Q: The target is a DUF6455 family protein from an unclassified Microvirga, with this sequence: MGSGSPKEPTLRARSWPRSRWVERQASLFGRMMERVGAQPGATARERFEGGFAAACRRCLACPNATDCGRWLEGGGAGEPPSFCANAAFLNRVRASGTA

The starting nanobody, numbered sequentially like the target, is: QVQLVETGGGLVQAGGSLRLSCATSGFTGIPIAMGWYRQAPGKERELVASIFSGGVKLYADSVKGRFTISRDNAKNTISLEMNSLKPDDTAVYYCNIMEYNGGVRENWGQGTQVTVSS

A: All structures and binding effects here are computed estimates, untested by experiment.

Q: Would changing binder Ser53 to Phe likely compromise its hold on the target?

A: Yes, the predicted hold weakens, so Ser53 stays. This CDR2 serine rests against target Glu23 and shares a backbone hydrogen bond with target Ser27. Phenylalanine keeps both partners, so the contacts do not explain the loss.

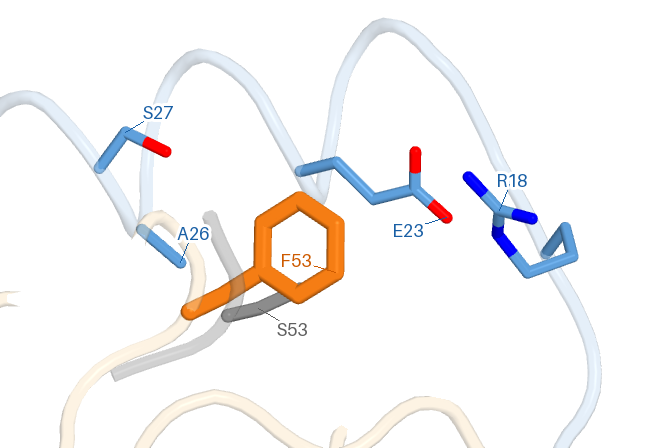
Ser53 to Phe, with the old side chain gray, the new one orange, and target Arg18, Glu23, Ala26 and Ser27 blue. The close-ups each come from a single predicted structure, whose polar contacts are dashed; some don't hold up in repeat predictions, and the text doesn't count them.

Q: Would Phe52 to His with Val104 to Tyr leave the nanobody binding any differently?

A: Yes, far more weakly in the prediction, and both are dropped. In CDR2, binder Phe52 sits against target Phe29, Gly30, Met33 and the target's own Phe52, while Val104 in CDR3 meets target Ala53 and Arg57. The variant cannot be placed reliably. Histidine may be too polar for that greasy patch, but either replacement could be responsible.

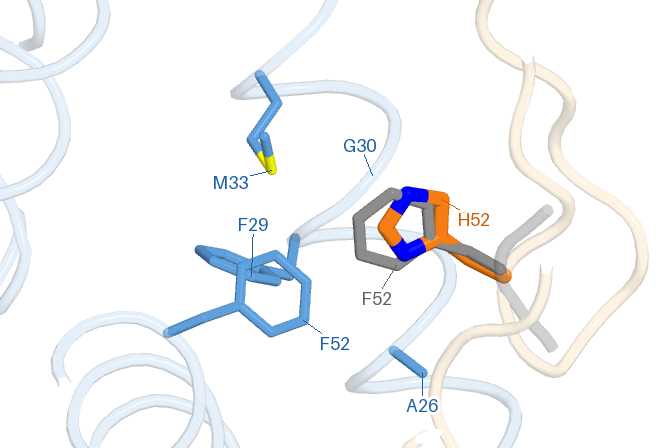
Phe52 to His beside target Phe29, Gly30, Met33 and Phe52.

Q: How does a variant with Pro31 to Thr and Tyr100 to Leu compare with the current lead?

A: It is predicted to bind more weakly, so the starting design remains ahead. Threonine preserves the CDR1 proline's contact with target Trp16, but leucine in CDR3 only grazes target Val22 and Leu60, where tyrosine fits closely. The backbone bond from binder Ser53 to target Ser27 also disappears. The trial does not separate the two replacements.

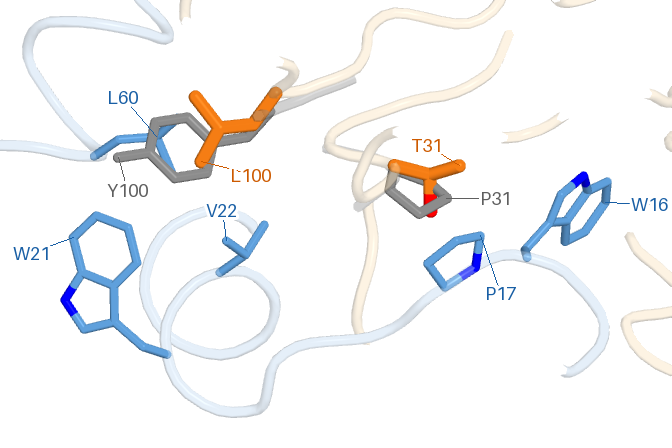
Pro31 to Thr and Tyr100 to Leu, with target Trp16, Pro17, Val22 and Leu60.

Q: Would Val56 to Glu with Tyr100 to Asn likely loosen the binder's grip?

A: Yes, the modeled grip is weaker, and the pair is set aside. Binder Val56 in CDR2 touches target Gly30 and Arg31; glutamate keeps those, reaches Glu34 and hydrogen bonds to Ser27. Binder Asn100 retains target Leu60 but loses Val22, and the backbone bond to target Ser27 goes too. A negative charge beside target Glu34 may be costly, though this trial cannot assign blame.

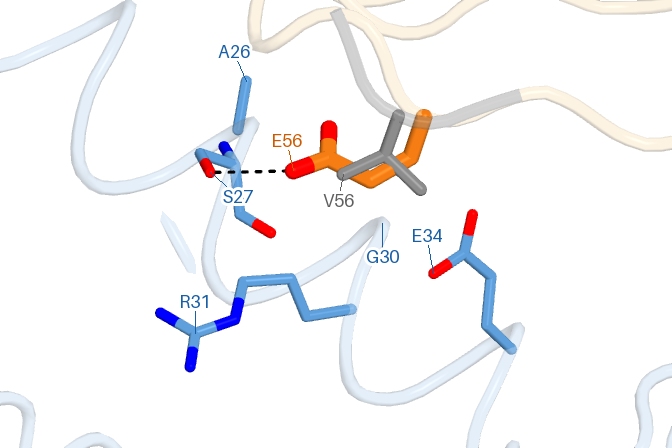
Val56 to Glu among target Ser27, Gly30, Arg31 and Glu34.

Q: Would Ser53 to Lys make any difference to binding?

A: Essentially none is predicted, so serine stays. Lysine trades the backbone bond with target Ser27 for a salt bridge to Glu23 and contact with Ala26. The binder also shifts, separating its Thr24 and Phe27 from target Trp16 and its Ile30 from target Pro17. These losses plausibly cancel the benefit of the charge pair.

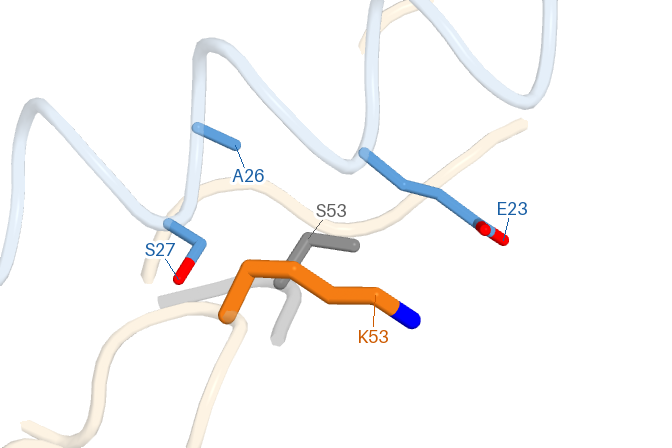
Ser53 to Lys near target Glu23, Ala26 and Ser27.

Q: Describe how Ser53 to Arg with Tyr100 to Phe compares with the current lead.

A: Computed binding is weaker, and neither is kept. Like lysine, arginine pairs with target Glu23 and touches Ala26, with a shift that costs the same Trp16 and Pro17 contacts. Binder Phe100 still meets target Val22 and Leu60 without the tyrosine hydroxyl. The contacts leave it unclear why this fares worse than lysine alone.

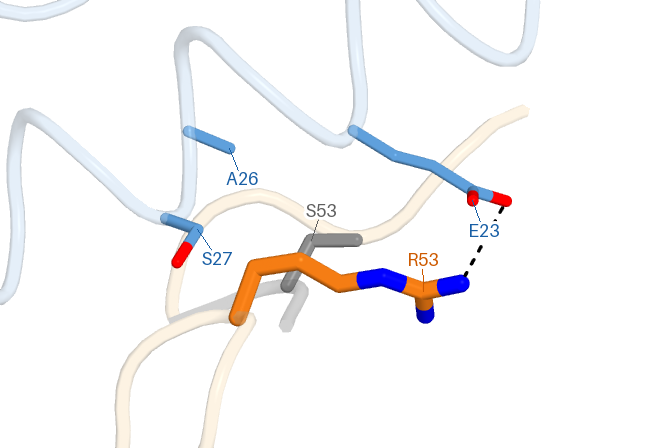
Ser53 to Arg near target Glu23, Ala26 and Ser27.

Q: Would Val56 to Thr likely compromise the hold?

A: Unlikely; the hold is predicted to tighten, and this becomes the current lead. Threonine stays against target Gly30 and exchanges Arg31 for Glu34. It is about the size of valine but carries a hydroxyl, which may suit this partly polar stretch of helix without adding a charge.

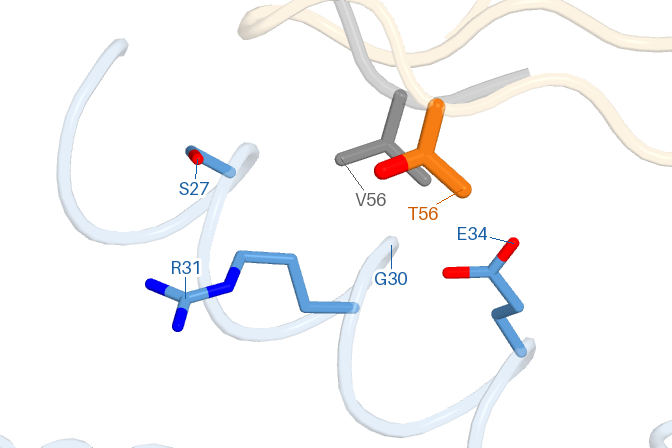
Val56 to Thr among target Ser27, Gly30, Arg31 and Glu34.

Q: Would Ile32 to Val with Leu58 to Phe leave it binding differently from that new lead?

A: Yes, more strongly in the model, and both carry forward. In CDR2, binder Leu58 touches target Met33 and Glu34; the larger ring extends to Gln39 and Pro40 in the following loop. In CDR1, the shorter Val32 keeps target Ala26 and Leu60 but gives up Cys56. The backbone bond to target Ser27 is lost, while the framework engages more: binder Tyr37 hydrogen bonds to target Arg47, and binder Glu44 meets target Thr43 and forms a salt bridge with target Arg45. This trial alone cannot divide the credit.

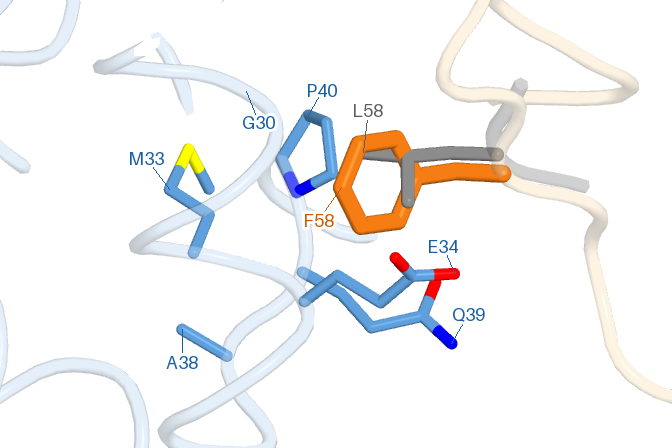
Leu58 to Phe beside target Met33, Glu34, Gln39 and Pro40.

Q: How does Tyr59 to Phe with Gly102 to Asn compare?

A: It is expected to bind about as well as the current lead, which stays. Binder Tyr59 in CDR2 only brushes target Gln39; phenylalanine hydrogen bonds to it through the backbone, which needs no particular side chain. Position 102 in CDR3 finds no lasting partner as either residue.

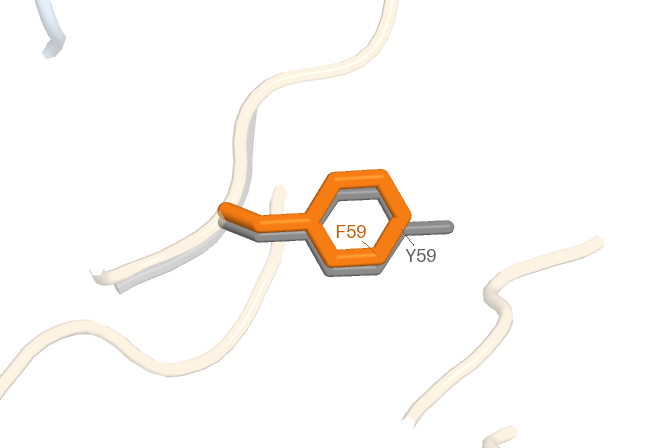
Tyr59 to Phe, with no target residue close enough to draw.

Q: Would changing Phe58 to Leu again likely weaken the hold?

A: Yes, the predicted loss is large, so Phe58 stays. Leucine retains target Met33 and Glu34 but falls short of Gln39 and Pro40. Binder Tyr37 loses its bond to target Arg47, and binder Val32 moves from target Ala26 to Cys56. This reversal isolates position 58 and suggests that the ring matters because it spans helix and loop.

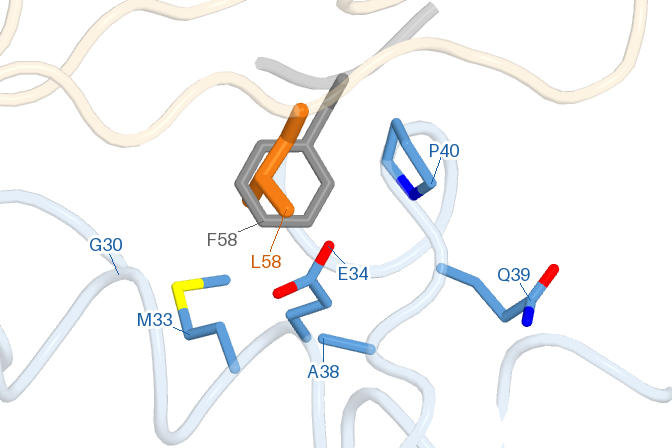
Phe58 to Leu beside target Met33, Glu34, Gln39 and Pro40.

Q: Would Pro31 to Leu with Gly54 to Asn alter binding?

A: Yes, it is computed to be far weaker, and neither is adopted. Binder Pro31 lies against target Trp16, while Gly54 in CDR2 skims target Ser27. No dependable pose emerges for the variant. Proline's rigidity or glycine's flexibility may help shape these loops, but that is conjecture.

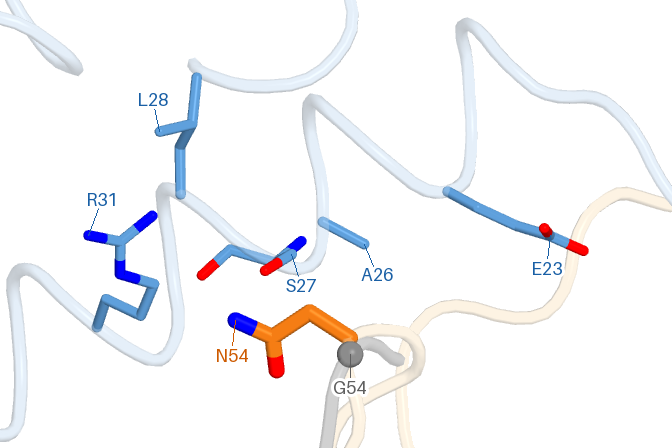
Gly54 to Asn, laid onto the earlier design's pose, near target Glu23, Ser27 and Arg31.

Q: Describe how the Phe52 to Val variant binds relative to the current lead.

A: Much more weakly, by prediction, so it is rejected. The binder's ring contacts target Phe29, Gly30, Pro40 and Phe52, whereas valine reaches only Ala26. The pose shifts, and despite some new contacts, binder Tyr37 loses target Ala44 and Arg47. Being hydrophobic is apparently insufficient here without the ring's size and shape.

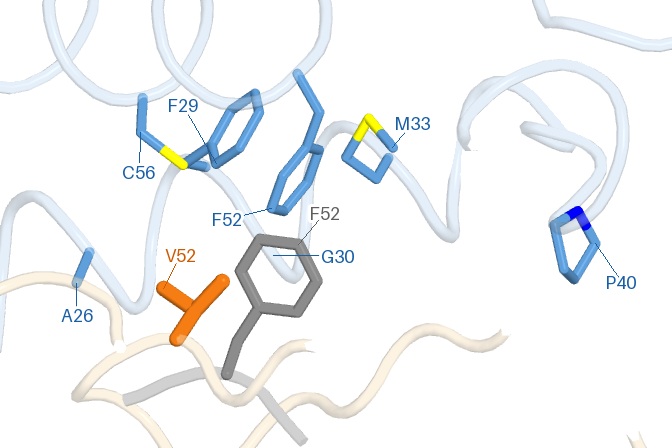
Phe52 to Val with target Ala26, Phe29, Gly30, Pro40 and Phe52.

Q: Would Phe52 to Gly likely compromise the grip?

A: Yes, severely in the prediction, and Phe52 is retained. Glycine removes the whole side chain from that same patch, and the binder's placement becomes uncertain. As with valine, the likely cause is hydrophobic surface left uncovered.

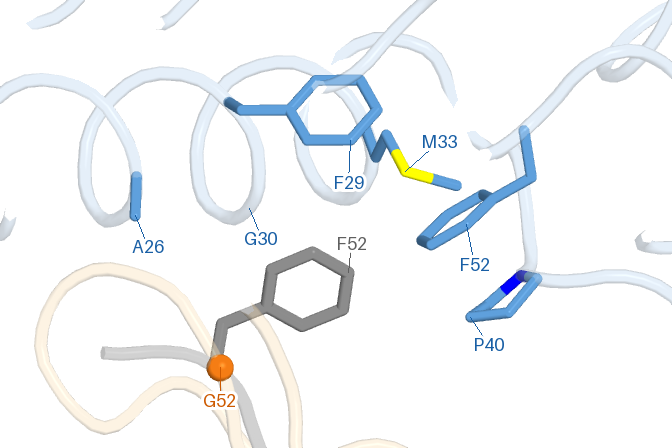
Phe52 to Gly, laid onto the earlier design's pose, with target Phe29, Gly30, Pro40 and Phe52.

Q: Would Phe58 to Ile with Val104 to Ile leave binding any different?

A: Yes, modeled binding is far weaker, so the current lead stands. Binder Ile58 makes only glancing contact with target Met33 and Pro40, losing Glu34 and Gln39, and the bond from binder Tyr37 to target Arg47 breaks again. Binder Ile104 adds target Ala53 and Cys56 to valine's contact with Arg57. The leucine result points toward the missing ring, though Ile104 is not tested alone.

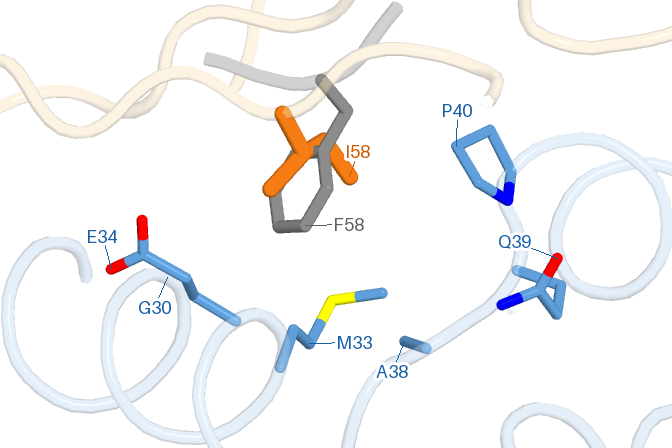
Phe58 to Ile beside target Met33, Glu34, Gln39 and Pro40.

Q: How does Ala33 to Tyr with Tyr100 to Asn compare with the current lead?

A: It is predicted to bind more tightly and takes over as the current lead. Binder Ala33 in CDR1 has no stable partner, but tyrosine reaches target Pro40, Arg47 and Phe52. Binder Asn100 keeps the old tyrosine's contacts with target Val22 and Leu60. Meanwhile, binder Val32 releases target Leu60, and binder Phe52 releases target Pro40. The new ring plausibly fills unused space, although neither replacement is isolated.

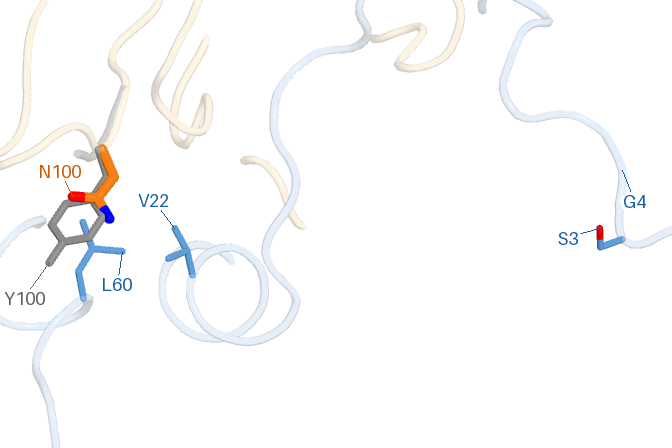
Tyr100 to Asn near target Val22 and Leu60.

Q: Would Val104 to Asp likely compromise the hold?

A: Unlikely; the predicted hold stays about the same, and valine is kept. Aspartate replaces packing against target Cys56 and Arg57 with a salt bridge to Arg57. Some contacts appear elsewhere, but binder Tyr37 and Asn96 lose their hydrogen bonds to target Arg47, and binder Phe58 loses target Gln39. Gains and losses seem to balance.

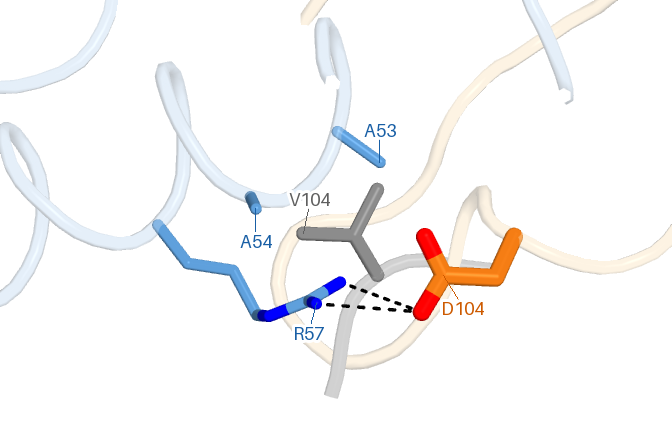
Val104 to Asp, with the old binder laid onto the new pose, near target Ala53, Ala54 and Arg57.

Q: Which design comes out best overall?

A: The one combining Ile32 to Val, Ala33 to Tyr, Val56 to Thr, Leu58 to Phe and Tyr100 to Asn. It is predicted to bind far better than the start, with a confidently modeled interface. Its sequence is: QVQLVETGGGLVQAGGSLRLSCATSGFTGIPVYMGWYRQAPGKERELVASIFSGGTKFYADSVKGRFTISRDNAKNTISLEMNSLKPDDTAVYYCNIMENNGGVRENWGQGTQVTVSS

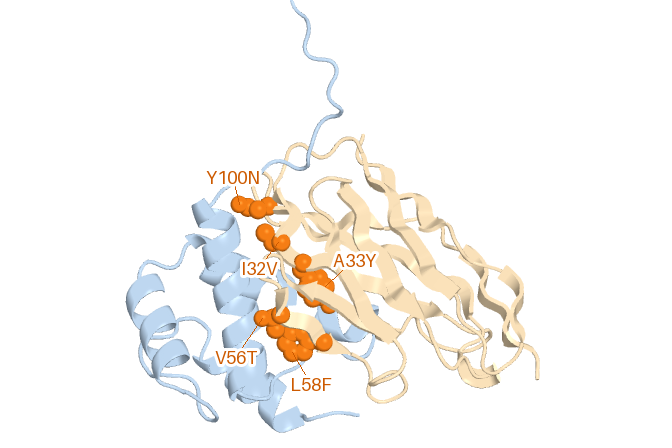
The final complex, with the target pale blue, the binder pale orange and the side chains that differ from the start as orange spheres.

Q: What does this target want from a binder?

A: The predictions favor aromatic rings at the center. The clearest cases are binder Phe52, against target Phe29, Gly30 and Phe52, and binder Phe58, reaching from target Met33 to Pro40. They also favor a small, neutral, polar threonine at binder position 56, and Tyr33 paired with Asn100.

Around that center, binder Thr24, Phe27, Pro31, Met34, Asn73 and Asn76 surround target Trp16. Binder Tyr37, Asn96 and Glu106 offer polar partners to target Arg47, and binder Glu44 pairs with target Arg45, though no trial replaces those four binder residues.

The predictions argue against shrinking binder position 52, putting aliphatic side chains at 58 or phenylalanine at 53, and, less certainly, replacing Pro31. New salt bridges from binder positions 53 and 104 bring no predicted gain, so an added charge pair is best weighed against the contacts lost elsewhere.